Changing a nanobody's interface with a helix-turn-helix protein

Our target was a helix-turn-helix protein, or possibly one domain of it: MDYDKPLTKKQCELFAFMLKQKRIVNKVTLKELGSKLGYSIATISNWENLKSAPDLYNVEDVATYFNLPLNVFIGEG

The starting binder was this nanobody: QLQLVESGGGLVQAGGSMRLSCAASRNINSLAVGWHRQAPGKQRELVAKIFDVNLIYADSVKGRFTISRDNTKNTVYLQMNSLKVEDTAVYYCAAFDSGASRRYWGQGTQVTVSS

This is the structural model for those sequences.
Amino acid sequence: MDYDKPLTKKQCELFAFMLKQKRIVNKVTLKELGSKLGYSIATISNWENLKSAPDLYNVEDVATYFNLPLNVFIGEG
Amino acid sequence: QLQLVESGGGLVQAGGSMRLSCAASRNINSLAVGWHRQAPGKQRELVAKIFDVNLIYADSVKGRFTISRDNTKNTVYLQMNSLKVEDTAVYYCAAFDSGASRRYWGQGTQVTVSS
Repeated sequence: MDYDKPLTKKQCELFAFMLKQKRIVNKVTLKELGSKLGYSIATISNWENLKSAPDLYNVEDVATYFNLPLNVFIGEG
Repeated sequence: QLQLVESGGGLVQAGGSMRLSCAASRNINSLAVGWHRQAPGKQRELVAKIFDVNLIYADSVKGRFTISRDNTKNTVYLQMNSLKVEDTAVYYCAAFDSGASRRYWGQGTQVTVSS
């Protein structure tokens, strides 16, 4: 996986959906996730609402937090 | 702009210890700062990250590595104990500014663990 390559639109859409799904199922607030990973509430909210694109390191942080592989959040490349 | 400069890398025997430093050109107290590493032929991977009082470690280094920060020196440290040949890599300091959605990288420092 090329960590410097921008995510595609489809990858950003899947990430937004899966981030919100996993956060809600695990009862994790935006504030709680942000404080653990070093992200503002606005940053995470903007990812979930497709107002901004994460980089692959942001995706890795989220995947590690939920103890899930990257492909859950962005699919197989 | 933010500049990050790593130091402290070198050659060490397996079982030994080494401390890496990452000096920042400005205050980094509000940023998530950490270390990634890249071994030859492998992808760059997270090693450890500190944000405020929250610490994250990769499973492969838990119990052996400690990340810390000296806010008065704008410096983040990685103490590496019980080093293994598998820890051989270029170690990069990284900081993420969530407000600007921007990531900054250092130049990297080589750590080589010999058996």

Residues are numbered sequentially along each chain, not by an antibody scheme. Nothing was measured in a lab: the structures were predicted, and each effect was judged from the computed interface.

Let's begin with the site. The nanobody's CDR2 loop, through K49, F51 and N54, met the end of a target helix, from S35 to G38. In CDR3, F96 and S98 lay against the target's Y39, and R103 paired with the target's D55, while several framework residues gathered around the target's Y57. Each round made one substitution in the working design, meaning the best one so far.

Round one changed S to Y at position 98, and with tyrosine present, the binder's hold was predicted to loosen. The serine had rested against the target's Y39 and hydrogen-bonded to T43 and the S40 backbone. A ring may have been too bulky there, but the variant could not be placed reliably, so its contacts are unknown. Serine stayed.

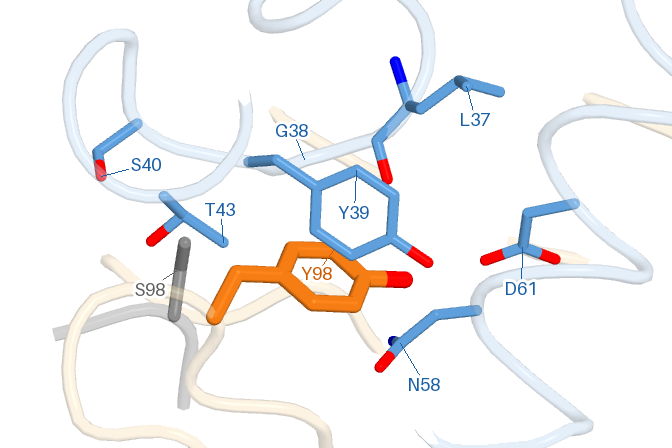
S to Y at position 98, overlaid on the earlier pose, with the old side chain gray, the new one orange, and target residues including Y39, S40 and T43 blue. Only one of the repeated predictions is pictured each time, with dashes for its possible hydrogen bonds; only those that persist from model to model count as bonds in the text.

In round two, the change from I to L at position 56 seemed to help predicted binding. This CDR2 isoleucine had only grazed the target's K36 and L37, whereas leucine settled against T64 and Y65, perhaps because its different branching fitted that helix. Elsewhere, the binder's R44 left the target's Y57, and the binder's S98 lost its backbone bond to the target's T43. Leucine was carried forward.

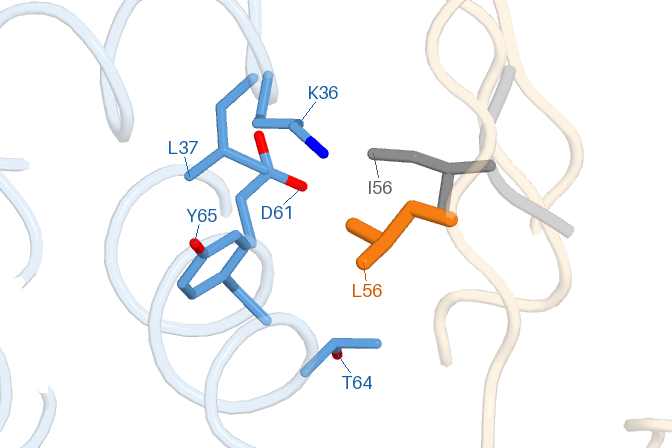
I to L at position 56, with target residues K36, L37, T64 and Y65.

Round three, S to D at position 98, was classed by the prediction as strongly affinity-enhancing. In the working design, the serine by now only brushed the target's G38. Aspartate lay against Y39 and hydrogen-bonded to the S40 backbone and the side chains of S40 and T43. A carboxylate can accept several hydrogen bonds at once, which probably suited this cluster of donors. Aspartate joined the working design.

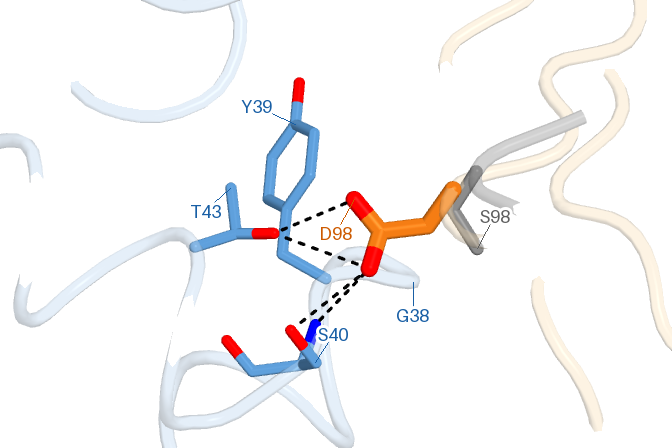
S to D at position 98, with target residues G38, Y39, S40 and T43.

With F to L at position 51, in round four, the binder was expected to bind much less tightly. The ring had covered the target's S35, L37 and G38, while leucine only skimmed G34, S35 and G38. Glycine leaves the backbone exposed, and a broad, flat ring may cover such a surface better. Phenylalanine was kept.

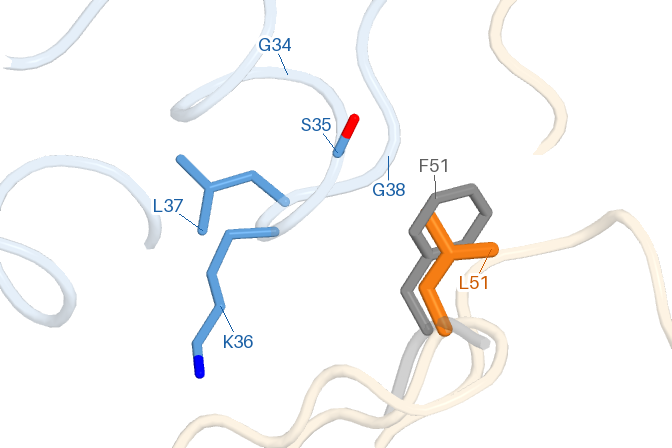
F to L at position 51, with target residues G34 through G38.

Given R to Y at position 103, in round five, the model expected greatly diminished binding. Tyrosine kept the contact with the target's Y57 and added a hydrogen bond to D61, but the salt bridge to D55 was gone. The binder's L46 and D98 gained packing, while its F51 lost the target's L37. The gains apparently could not replace the charge pair, and arginine remained.

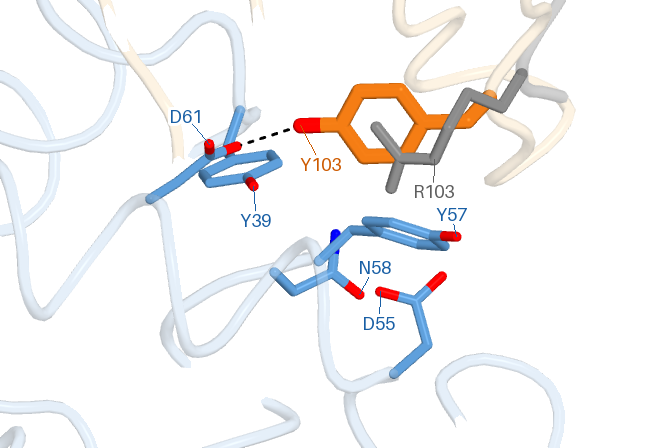
R to Y at position 103, with target residues D55, Y57 and D61.

Round six was D to T at position 98, which, put simply, made the modelled binder stick far less tightly. Threonine touched the target's G38 but made none of aspartate's bonds to S40 and T43, and the binder's F51 again lost the target's L37. Being small and polar was apparently not enough, so aspartate stayed.

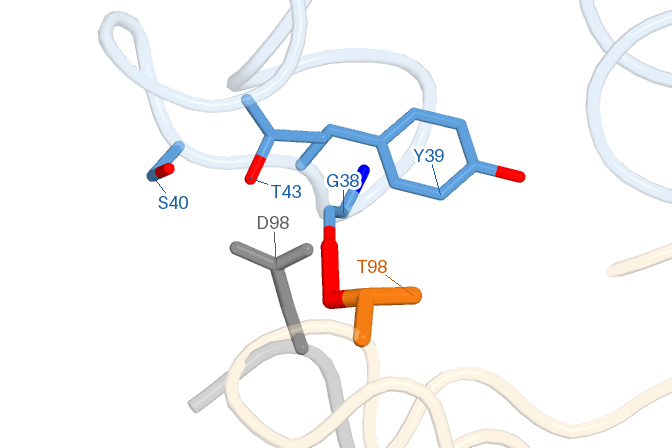
D to T at position 98, with target residues G38, Y39, S40 and T43.

Round seven changed K to V at position 49, and the computed hold loosened. Lysine had hydrogen-bonded to the target's L37 backbone and formed a salt bridge with D61. Valine, short and uncharged, scarcely reached D61, which likely explains the loss. Lysine was retained.

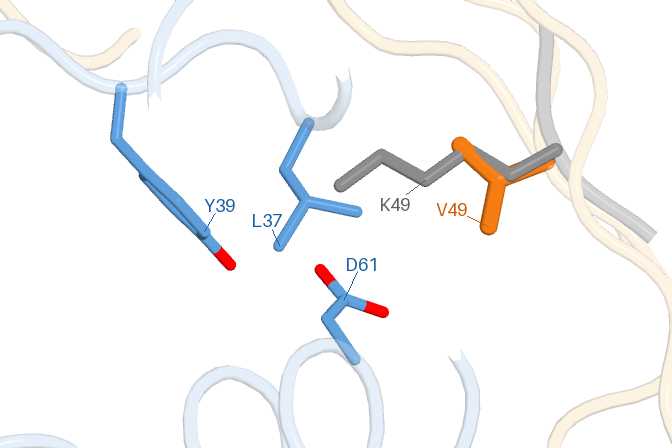
K to V at position 49, with target residues L37, Y39 and D61.

In round eight, D to M at position 98 seemed to hurt predicted binding badly. Methionine lay against the target's Y39 and S40, but the hydrogen bonds disappeared, suggesting that packing alone could not satisfy this spot. It was set aside.

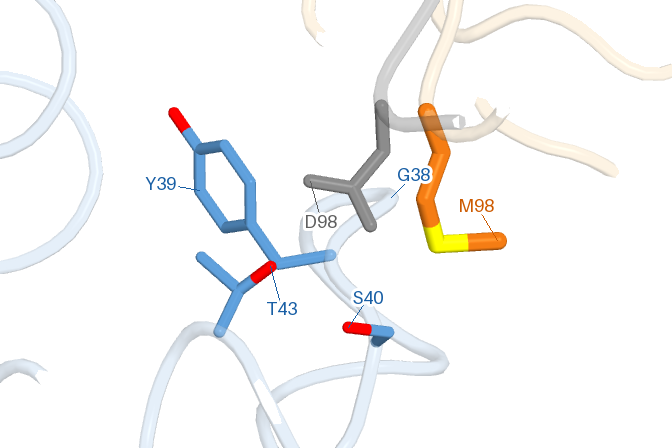
D to M at position 98, with target residues Y39, S40 and T43.

Round nine, D to R at position 52, came out of the prediction as roughly affinity-neutral. Neither side chain made a lasting contact with the target from this CDR2 position, which may be why even reversing the charge mattered so little. The working design was unchanged.

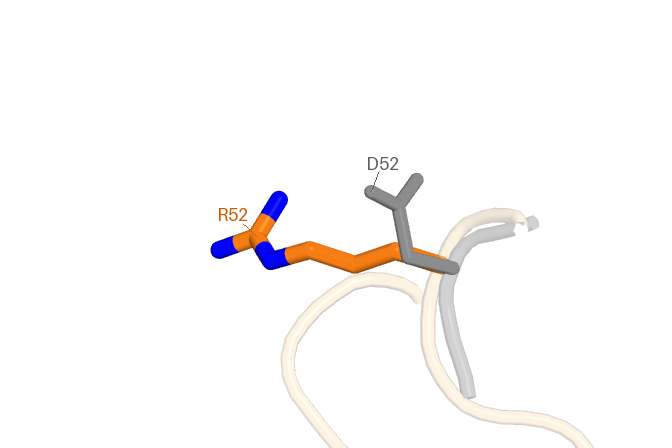
D to R at position 52, with no target residue near enough to draw.

With N to W at position 54, in round ten, the binder was expected to bind less tightly. Both residues leaned on the target's K36, but only asparagine hydrogen-bonded to the S35 backbone. The extra bulk seemingly did not make up for that bond, and asparagine stayed.

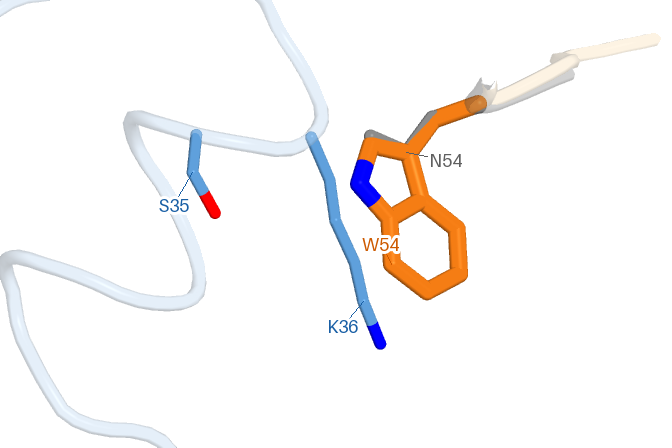
N to W at position 54, with target residues S35 and K36.

Given D to L at position 98, in round eleven, the model expected much weaker binding. Leucine branches as aspartate does, and it rested against the target's Y39 and S40, but its side chain cannot hydrogen-bond. That points to the carboxylate's chemistry more than its shape. Aspartate remained.

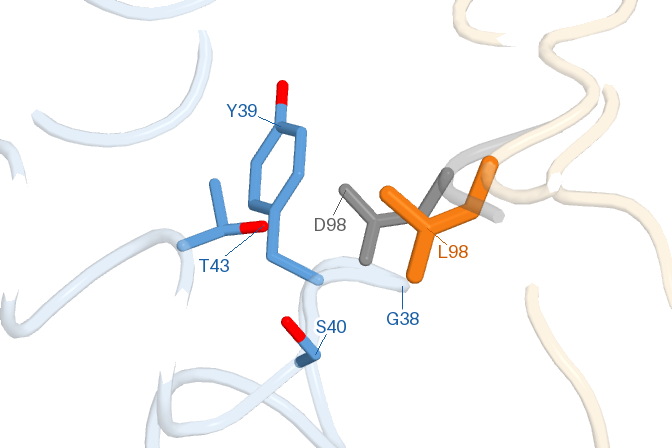
D to L at position 98, with target residues Y39, S40 and T43.

Round twelve, F to N at position 51, made the binder stick far less tightly in the prediction. No dependable pose emerged, so we cannot say what replaced the ring's contacts with the target's S35, L37 and G38. Together with the leucine result, this suggested a need for a large aromatic face. Phenylalanine stayed.

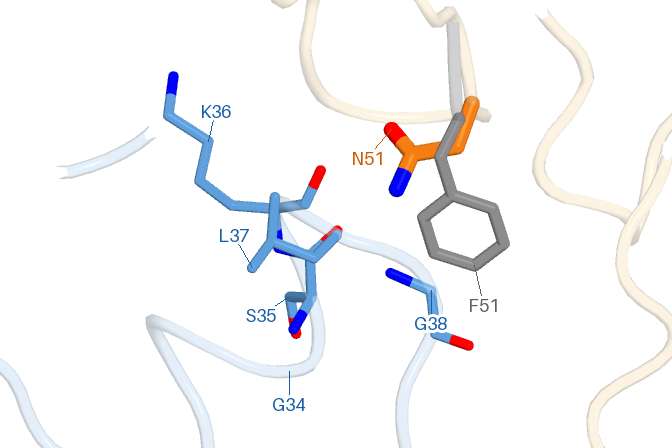
F to N at position 51, overlaid on the earlier pose, with target residues G34 through G38.

Round thirteen changed L to A at position 55, and with alanine present, the hold was predicted to tighten. Neither residue at this CDR2 position touched the target consistently, so the contacts do not explain the gain. Alanine entered the working design.

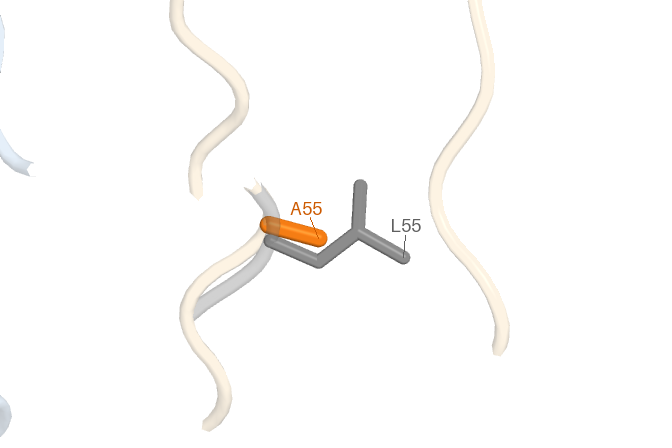
L to A at position 55, with no target residue near enough to draw.

In round fourteen, K to M at position 49 seemed to hurt modelled binding. Methionine has much of lysine's length and did reach the target's L37, but it lost the backbone hydrogen bond there and the salt bridge to D61. As with valine, the missing charged amine was the likely cause. Lysine was kept.

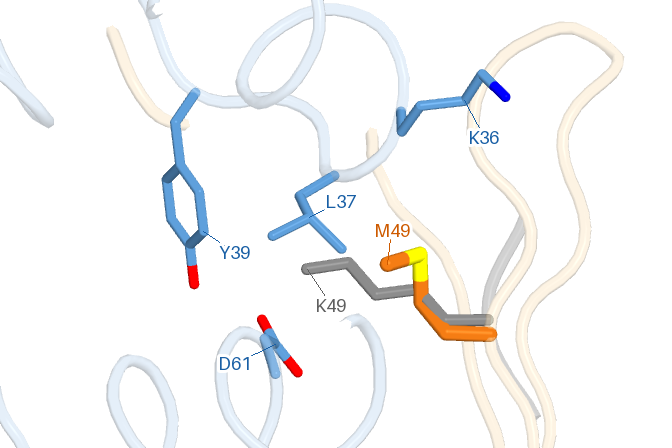
K to M at position 49, with target residues K36, L37, Y39 and D61.

Round fifteen, N to E at position 54, was computed to be about affinity-neutral. Glutamate gave up the bond to the target's S35 backbone, but stayed against K36 and formed a salt bridge with it. The backbone of the binder's A55 also gained a hydrogen bond to that lysine. It looked like an even trade, and the working design kept asparagine.

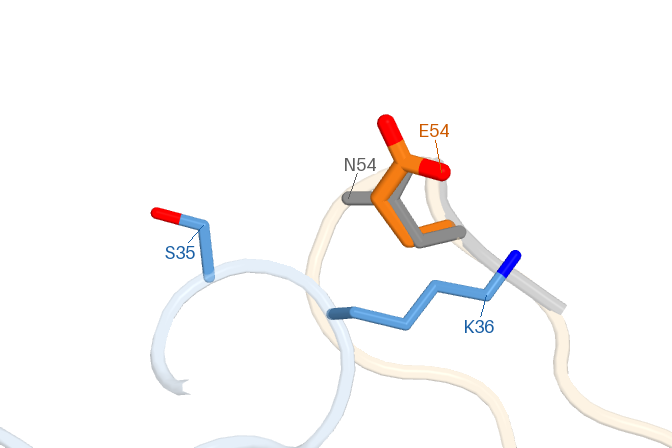
N to E at position 54, with target residues S35 and K36.

With L to Q at position 56, in round sixteen, the binder was expected to bind far less tightly. Glutamine touched the target's L37 and T64 but lost Y65. A polar amide was probably a poor replacement for hydrocarbon against that ring, and leucine stayed.

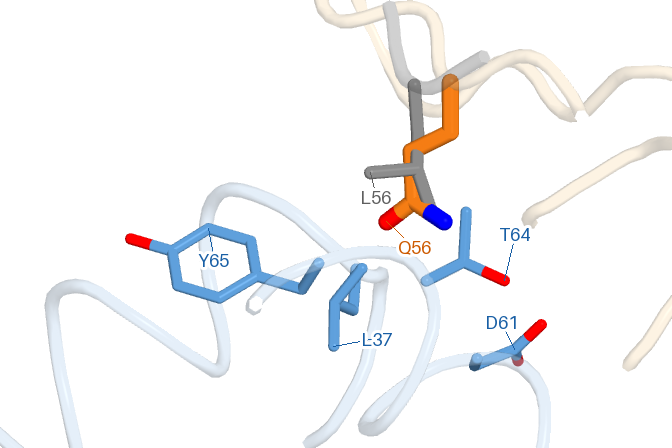
L to Q at position 56, with target residues L37, T64 and Y65.

The best design overall therefore carried L to A at position 55, I to L at position 56 and S to D at position 98: QLQLVESGGGLVQAGGSMRLSCAASRNINSLAVGWHRQAPGKQRELVAKIFDVNALYADSVKGRFTISRDNTKNTVYLQMNSLKVEDTAVYYCAAFDDGASRRYWGQGTQVTVSS

It was predicted to bind far better than the starting nanobody, although confidence in its modelled interface was only moderate.

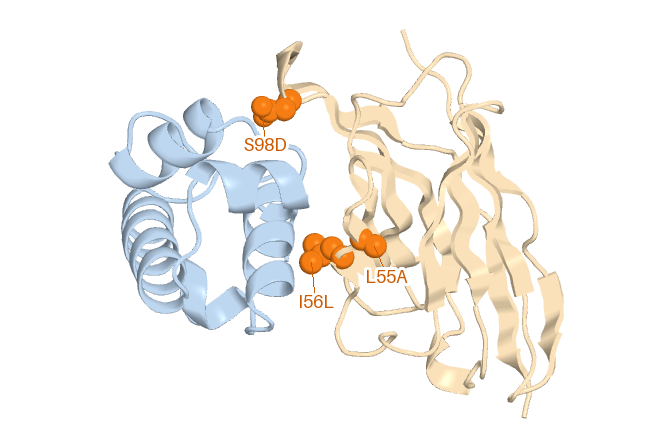
The whole final complex, with the target pale blue, the binder pale orange, and the side chains that differ from the start as orange spheres.

So what does this target want from a binder? In CDR3, the predictions favored aspartate at position 98, hydrogen-bonding to the target's S40 and T43. They also favored positive partners for the target's acids, with the binder's K49 facing D61 and its R103 facing D55. For packing, they preferred phenylalanine at position 51, over the target's helix end, and leucine at position 56, against the target's T64 and Y65.

Binder position 54 did about equally well with asparagine or glutamate, each making a polar contact, and position 52 tolerated a charge reversal. Alanine was favored at position 55 for no visible reason. The predictions argued against hydrophobic or hydroxyl side chains at position 98, removing the charge at 49 or 103, giving up the ring at 51, and placing tryptophan at 54 or glutamine at 56.